The target is a BrnT family toxin from Pseudomonadota: MKAAFDLILDDGSGVLPFEWDTNKDLENQKKHGISFEDAAEIFQNETLTAEDESSVGELREVSIGRLGPDGNAPLILCVVHTDRGGAYRLISARKATSHERSNFDVYFKKTYH

The starting binder is a nanobody, numbered sequentially along its chain: QVQLQESGGGLVQPGGSLRLSCAASGFTFSHSAMYWVRQAPEKGLEWVSTIGSRGKLTYYKDSVKGRFTVSRDNAKNTLYLQMNSLKPEDAAQYYCAKLRNFLNGRPRNGWSNLYRGQGTQVTVSS

Modelled complex:
């Protein structure tokens, strides 16, 4: 079953449209504790995105981004997604590994104490 | 319109406990991650805790881990912060917060990217 979720941008600049399989969302919550609604929120923040070279048929992307306000060592997620008619189709979401966090921090020139 | 109302602050001795509440309206509470932030006198806002939309994902500033517990009741549109073992450095105005949905986290450093209430004061006296 497909869920649709529109993240309405509060500055009037538009909508970020999302979709996902509801069973995948439930599985992700059981496995990682993260809902796809929460995962969608990273796309309002800066992300580091790469193509998933292991994909077959449908191109997948992996995005690393912050959930929540910036601060000292904020929560960083790793979200796998693909394009479906201009919407982000979310496939999986988890906390970033320490290596992924490091790459994110270097790319965006972050420093923590 | 997003509305957040904090309550439950007060004066406690070091080592004491308080439970903060935040009543939320004007948005679909169960679809939004929520945050606690605080501000001590003459200091900037400081992030304290994060809770995911389903209440399963929780994350804390290191200095409050093990002492603070964030929770939510989506049926009551209410966010909670249980604060135990309070220290003088925890004294602050506490706010519940929802991120405004801006691309690329703008504005990044101004904290104007948050909806928050008027806050509730936590005072810890020795």
């Amino acid at each position: 079953m497909k869920a649709a979720f529109d993240l309405i941008l509060d500055d009037g600049s538009g909508v970020l449209p999302f979709e996902w399989d509801t069973n995948k969302d439930l599985e992700n919550q059981k496995k990682h504790g993260i809902s796809f609604e929460d995962a969608a929120e990273i796309f309002q923040n800066e992300t580091l995105t790469a193509e998933d070279e292991s994909s077959v048929g449908e191109l997948r992307e992996v995005s690393i981004g912050r959930l929540g306000p910036d601060g000292n060592a904020p929560l960083i997620l790793c979200v796998v997604h693909t394009d479906r008619g201009g919407a982000y189709r979310l496939i999986s979401a988890r906390k970033a590994t320490s290596h992924e966090r490091s790459n994110f921090d270097v790319y965006f020139k972050k420093t923590y104490h | 319109q997003v509305q957040l109302q904090e309550s439950g602050g007060g004066l406690v001795q070091p080592g004491g406990s308080l439970r903060l509440s935040c009543a939320a309206s004007g948005f679909t509470f169960s679809h939004s991650a929520m945050y606690w932030v605080r501000q001590a006198p003459e200091k900037g806002l400081e992030w304290v805790s994060t809770i995911g939309s389903r209440g399963k994902l929780t994350y804390y500033k290191d200095s409050v881990k093990g002492r603070f517990t964030v929770s939510r009741d989506n049926a009551k549109n209410t966010l909670y912060l249980q604060m135990n073992s309070l220290k003088p450095e925890d004294a602050a105005q506490y706010y519940c917060a929802k991120l405004r949905n801006f691309l690329n986290g703008r504005p990044r450093n101004g904290w104007s990217n948050l909806y928050r209430g008027q806050g509730t004061q936590v005072t810890v006296s020795s």

Every structure here is predicted, and every verdict on binding is computed from those models rather than measured.

## Trial 1: R54H + R100Y

The binder's Arg54 forms a salt bridge with target Glu37, while its Arg100 only grazes target Asp10 and Gln44. What does R54H + R100Y do to binding?

Predicted binding falls far below that of the starting design, our first baseline, and the variant cannot be placed reliably on the target. Losing the salt bridge could contribute, but either substitution may be responsible.

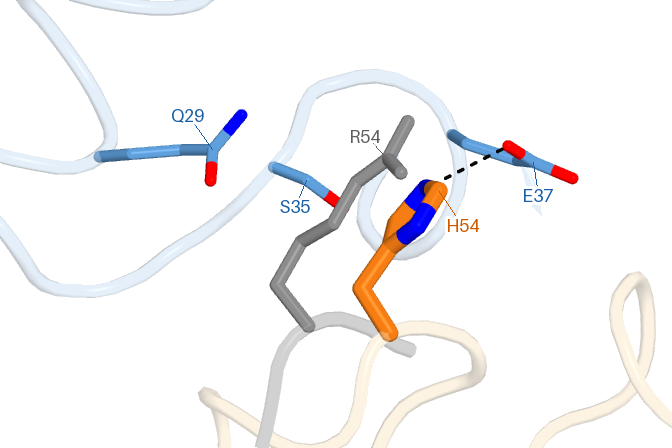
R54H beside target Gln29, Ser35 and Glu37, with the old side chain gray, the new one orange and target residues blue. Only one of the repeated predictions is pictured each time, with dashes for its possible hydrogen bonds; the text follows the consensus of the predictions, so the two can differ.

## Trial 2: S53F + L57G

In the binder's CDR2 loop, Ser53 hydrogen-bonds to target Ser35 and Asp38, and Leu57 rests against target Ile34 and Leu75. Does S53F + L57G diminish binding?

Yes, predicted binding drops sharply, and no convincing complex emerges. Phenylalanine probably crowds a small polar site, while glycine offers no side chain to cover the hydrophobic patch.

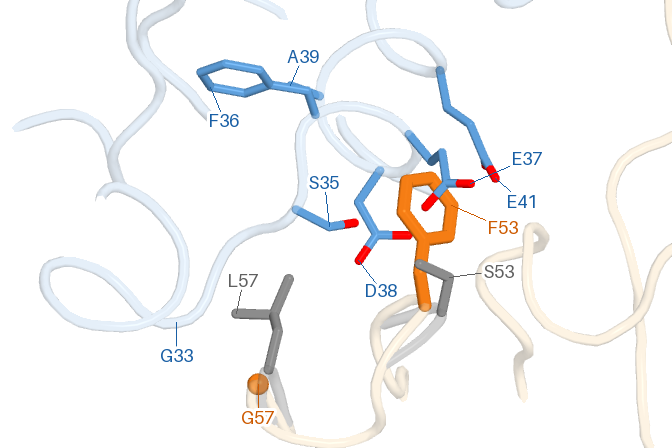
S53F + L57G overlaid on the baseline pose, near target Gly33, Ser35 and Asp38.

## Trial 3: S53Y + G105Y

Binder Ser53 bonds to target Ser35 and Asp38, whereas binder Gly105 just brushes target Gln44, Asn45 and Arg66. If we swap in S53Y + G105Y, does the binder hold on any differently?

Yes, it is predicted to lose much of its hold, with no dependable binding position. Tyrosine keeps a hydroxyl at 53 but likely carries it too far out to replace serine's. Added bulk at 105 could also matter.

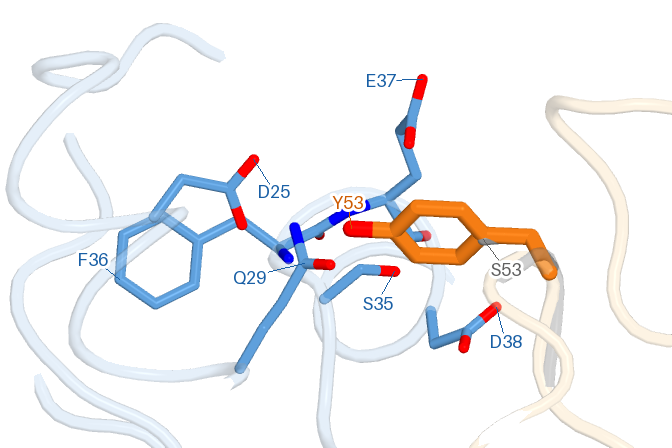
S53Y overlaid on the baseline pose, near target Ser35, Glu37 and Asp38.

## Trial 4: F102L

Phe102, in the binder's CDR3, lies against target Asp10 and Asp11, and its backbone hydrogen-bonds to target Gln44. Is F102L harmful or helpful?

Neither, according to the prediction, so the baseline stays. Leucine keeps the Asp11 contact and the backbone bond but leaves Asp10, and binder Leu99 loses touch with target Pro69. The aromatic ring seems dispensable here.

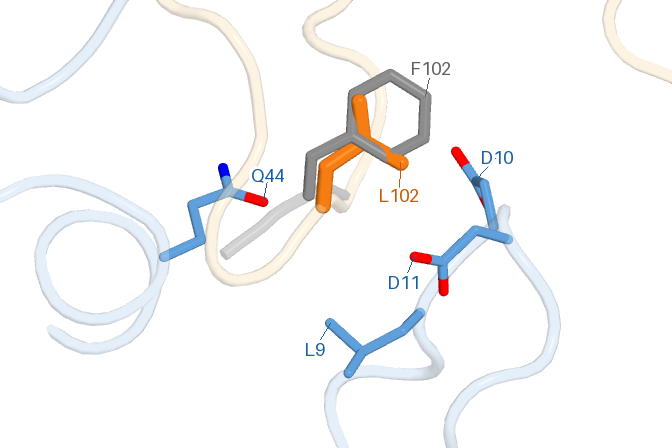
F102L beside target Asp10, Asp11 and Gln44.

## Trial 5: G52K + R108L

The binder's Gly52 makes only glancing contact with target Asp38, and its Arg108 has no consistent partner on the target. What is the consequence of G52K + R108L?

Modelled binding is greatly reduced, and the arrangement of the complex becomes uncertain. Lysine near an aspartate sounds attractive, but there may be no room for a long side chain. An effect from removing the charge at 108 cannot be excluded.

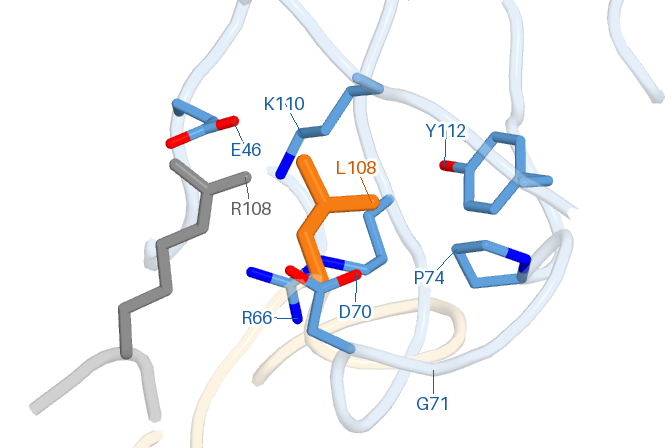
R108L overlaid on the baseline pose, near target Glu46, Arg66 and Asp70.

## Trial 6: S30K + Y35L

In the binder's CDR1, Ser30 makes no lasting target contact, while Tyr35 hydrogen-bonds to target Glu41 and leans on target Gly68 and Pro69. Is binding diminished with S30K + Y35L?

Yes, it is predicted to be far weaker, with no trustworthy fit. Leucine cannot supply tyrosine's hydrogen bond, a plausible cause, although this pair does not isolate it.

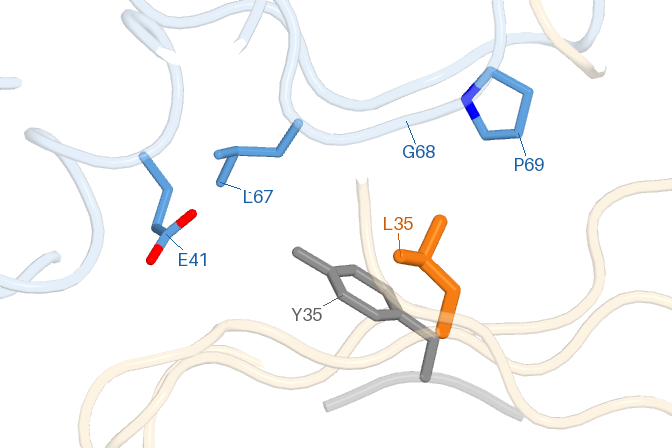
Y35L beside target Glu41, Gly68 and Pro69.

## Trial 7: G52H + L114Y

Binder Gly52 skims target Asp38, and binder Leu114 only just reaches target Pro69. Does G52H + L114Y change the binder's hold?

Yes, the expected hold is much poorer, and the binder's placement is unresolved. Both variants that enlarge Gly52 fare badly, which hints at tight space, though each carries a second substitution.

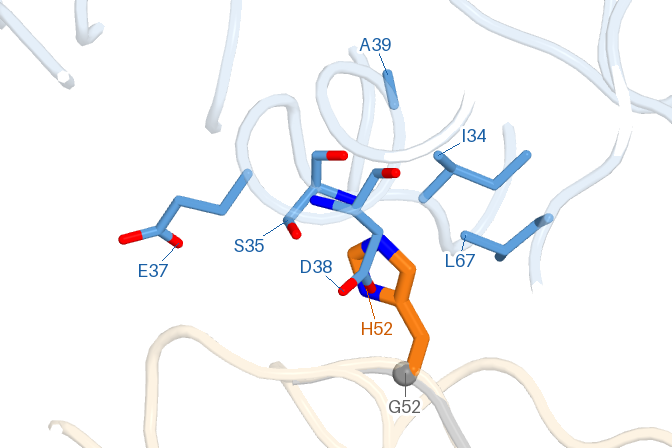
G52H overlaid on the baseline pose, near target Ile34, Ser35 and Asp38.

## Trial 8: P107R + L114Y

In the binder's CDR3, Pro107 has no regular target contact, and Leu114 sits at the fringe of target Pro69. Is P107R + L114Y harmful or helpful?

Very helpful, the prediction says, and this becomes the baseline. Arg107 meets target Tyr112, while Tyr114 covers Pro69 and hydrogen-bonds to the backbone of target Gly68. Among other shifts, binder Trp47 reaches Pro69, and binder Leu99 trades that loop for target Glu41.

Aromatic rings sit well against proline, which may explain part of the gain, though neither substitution earns sole credit. The result also points to G52H as the likelier problem in trial 7.

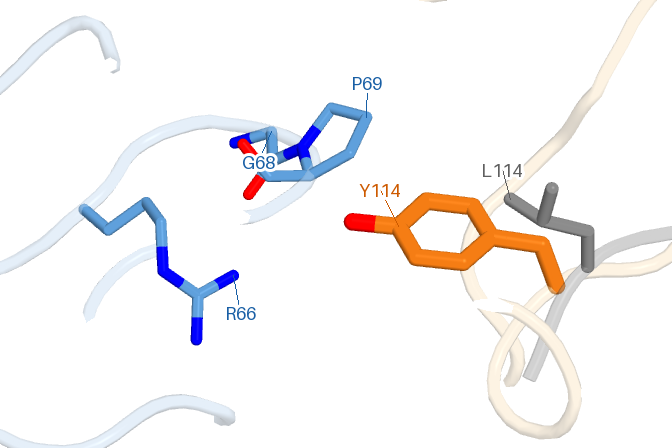
L114Y beside target Arg66, Gly68 and Pro69.

## Trial 9: Y35F + Y114F

Binder Tyr35 and Tyr114 both touch target Pro69 and hydrogen-bond to the backbone of target Gly68, with Tyr35 also bonding to target Glu41. What does Y35F + Y114F mean for binding?

Predicted binding is much reduced. Both rings still contact Pro69, but their hydrogen bonds vanish, as do those from binder Ser53 to target Ser35 and from binder Tyr59 to target Ala73. Since only two hydroxyls are removed, at least one appears important.

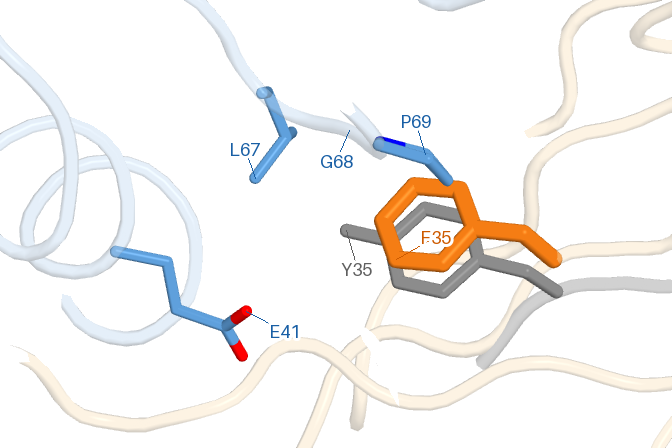
Y35F beside target Glu41, Leu67, Gly68 and Pro69.

## Trial 10: Y35V

Binder Tyr35 links target Glu41 with the target loop at Gly68 and Pro69. Does Y35V alone diminish binding?

Yes, severely in the model, which finds no reliable way to seat the binder. Valine is probably too short to span this site, and its side chain cannot hydrogen-bond.

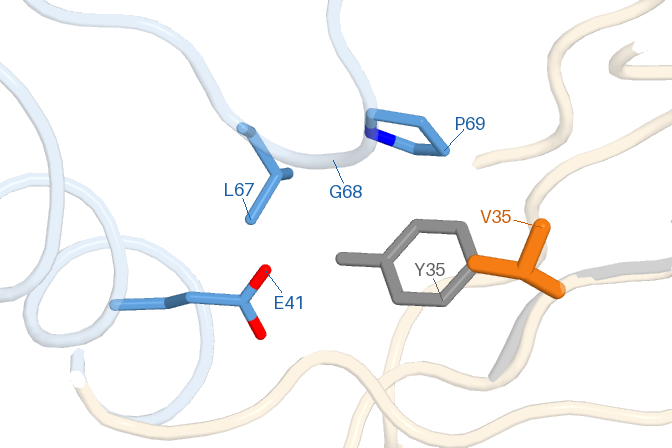
Y35V overlaid on the baseline pose, near target Glu41, Gly68 and Pro69.

## Trial 11: Y59T

Tyr59, in the binder's CDR2, hydrogen-bonds to the backbone of target Ala73 and touches target Leu75. If we swap in Y59T, is the hold any different?

Not really: the predicted hold is about the same, and the baseline keeps tyrosine. Threonine loses the bond but still meets Leu75, while binder Trp47 gains contact with target Asn72. That hydrogen bond looks optional in this setting.

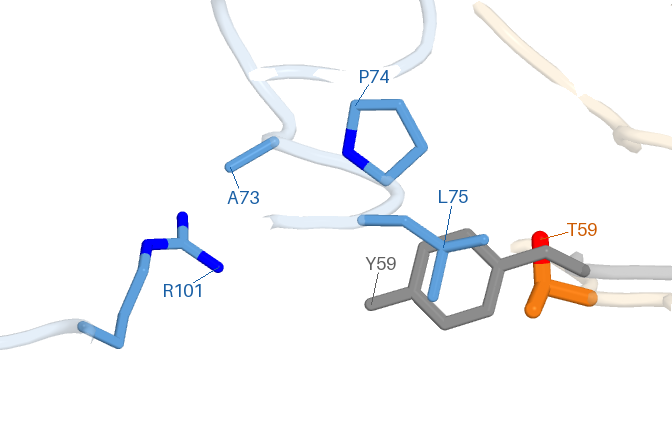
Y59T beside target Ala73, Pro74 and Leu75.

## Trial 12: R54K

Binder Arg54 pairs its positive charge with target Glu37. Is R54K harmful or helpful?

Helpful in the prediction, and it joins the baseline. Lys54 preserves the salt bridge and adds contact with target Ser35. Farther away, binder Arg108 gains salt bridges to target Glu46 and Asp70, while binder Phe102 leaves target Asp11. Lysine's slimmer tip may fit better while supplying the same charge.

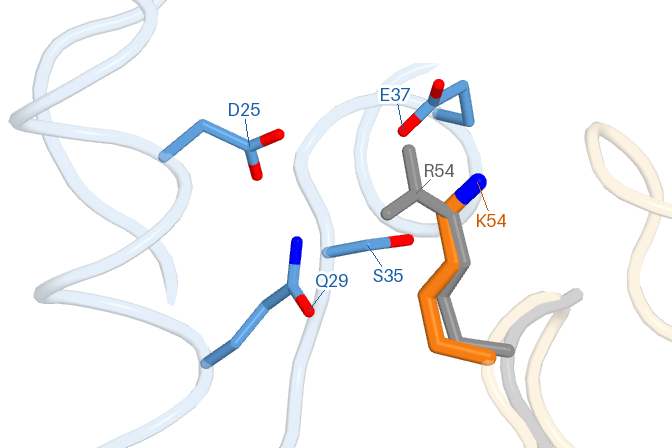
R54K beside target Gln29, Ser35 and Glu37.

## Trial 13: Y35L + R100Y

Binder Tyr35 bonds to target Glu41 and lies over target Gly68 and Pro69, while the backbone of binder Arg100 now bonds to target Gln44. How does Y35L + R100Y affect binding?

Computed binding is far weaker, with no well-defined complex. Removing Tyr35 could be enough to explain this, so the effect of R100Y remains unclear.

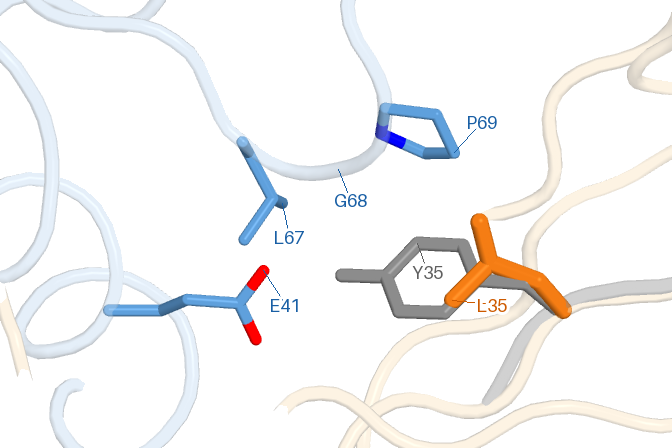
Y35L overlaid on the baseline pose, near target Glu41, Gly68 and Pro69.

## Trial 14: N101S

Asn101, in the binder's CDR3, touches target Leu7 and hydrogen-bonds to the backbone of target Ile8. Its own backbone bonds to target Asp10. Is binding diminished by N101S?

Yes, by a wide margin in the prediction. Serine keeps the Ile8 bond and touches target Leu9, but loses Leu7 and Asp10. Backbone bonds from binder Arg100 and Asn104 to target Gln44 also disappear, suggesting that asparagine helps position this whole stretch of loop.

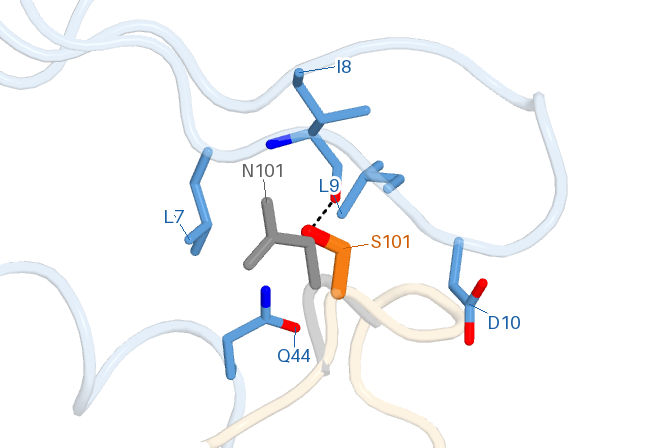
N101S beside target Leu7, Ile8, Leu9 and Asp10.

## Trial 15: F102L + N104Y

Binder Phe102 touches target Asp10 and bonds through its backbone to target Gln44, while binder Asn104 hydrogen-bonds to target Gln44 and Asn45. With F102L + N104Y, does the binder hold on differently?

Yes, it is predicted to hold on better, and both substitutions enter the baseline. Leu102 touches target Asp11 and keeps the backbone bond. Tyr104 gives up asparagine's hydrogen bonds to lie along target Asn45 and Glu46.

The ring's broad surface may compensate for those bonds. F102L alone changes little in trial 4, but that is a different baseline, so the credit remains uncertain.

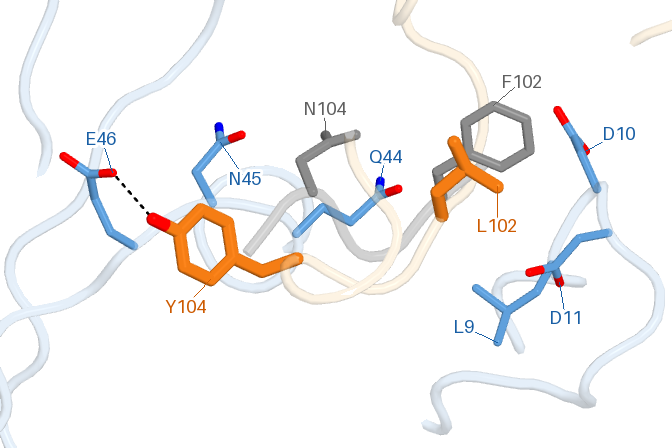
F102L + N104Y beside target Asp11, Gln44, Asn45 and Glu46.

## Trial 16: Y35H + K56R

Binder Tyr35 bonds to target Glu41 and Gly68 and touches target Pro69, while binder Lys56 rests on target Gly33. Is Y35H + K56R harmful or helpful?

Harmful, going by the prediction, though less drastically than the earlier variants at 35. Arg56 keeps the Gly33 contact, and His35 still meets Gly68 and Pro69 but forms neither hydrogen bond. Histidine's shorter reach is a likely cause, although K56R is not tested alone.

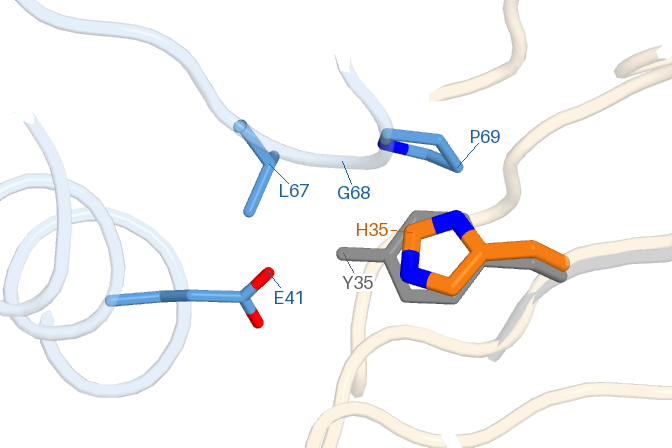
Y35H beside target Glu41, Gly68 and Pro69.

## Trial 17: Y35T + W111R

Binder Tyr35 and Trp111 both press against target Pro69, with Tyr35 also bonding to target Glu41 and Gly68. What follows from Y35T + W111R?

Expected binding falls steeply, and the model cannot settle on a credible complex. Taking two aromatic rings away from the proline probably dismantles its packing, and threonine's hydroxyl is unlikely to reach tyrosine's partners.

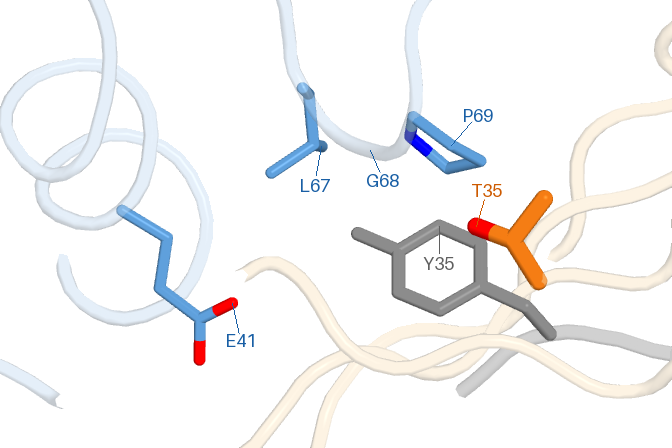
Y35T beside target Glu41, Gly68 and Pro69.

## Trial 18: Y35L

Binder Tyr35 offers its ring to target Gly68 and Pro69, and hydrogen bonds to target Glu41 and Gly68. Does Y35L by itself diminish binding?

Yes, predicted binding is greatly diminished. Leucine retains only the Pro69 contact, so hydrophobic bulk alone seems insufficient. This substitution could account for the losses in trials 6 and 13, without showing that its companions are harmless.

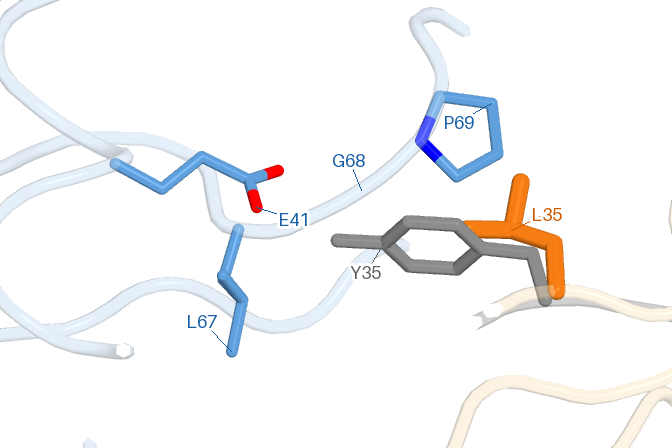
Y35L beside target Glu41, Leu67, Gly68 and Pro69.

## Trial 19: Y59L + Y104N

Binder Tyr59 bonds to the backbone of target Ala73 and touches target Pro74 and Leu75, while binder Tyr104 lies along target Asn45 and Glu46. If we swap in Y59L + Y104N, does the hold change?

Yes, the modelled hold is far weaker. Leu59 keeps only Leu75, Asn104 still touches both partners, and binder Leu57 loses target Ile34. The contacts do not readily explain so large a drop, since Y59T is tolerated and earlier baselines carry Asn104.

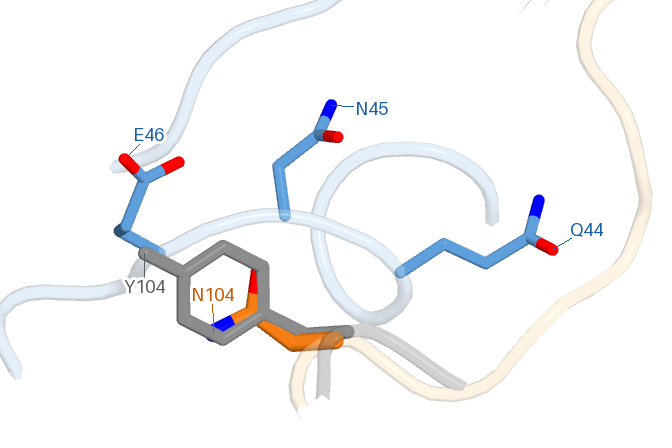
Y104N beside target Gln44, Asn45 and Glu46.

## The best design and what the target favors

The best design carries R54K + F102L + N104Y + P107R + L114Y. It has a confidently modelled interface and is predicted to bind far better than the start.

Its sequence is: QVQLQESGGGLVQPGGSLRLSCAASGFTFSHSAMYWVRQAPEKGLEWVSTIGSKGKLTYYKDSVKGRFTVSRDNAKNTLYLQMNSLKPEDAAQYYCAKLRNLLYGRRRNGWSNYYRGQGTQVTVSS

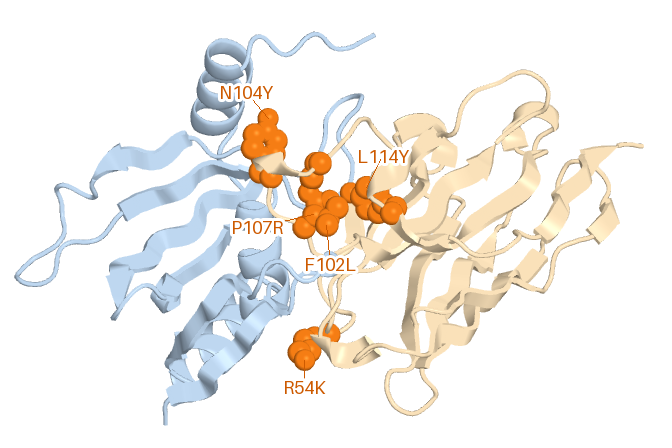
The final complex, with the target pale blue, the binder pale orange and side chains that differ from the start as orange spheres.

The predictions most clearly favor tyrosine at binder position 35, where a ring covers target Gly68 and Pro69 and a hydroxyl reaches target Glu41. Every variant that replaces it fares worse. Binder Trp47, Trp111 and Tyr114 complete an aromatic cluster around that proline, with Tyr114 also bonding to the target backbone.

In the binder's CDR3, the models favor Asn101 against the target stretch from Leu7 to Asp10, with hydrophobic Leu103 beside target Leu9 and Leu16. Position 102 accepts leucine or phenylalanine. Binder Tyr104 and Arg107 engage the target from Gln44 to Glu46, though each arrives as half of a pair.

In the binder's CDR2, the preferred pattern is a small polar Ser53 for target Ser35 and Asp38, a positive Lys54 for target Glu37, and a hydrophobic Leu57 for target Ile34 and Leu75. The predictions argue against replacing Tyr35, shortening Asn101 to serine and, on the evidence of paired substitutions, putting bulky side chains at 52 or 53.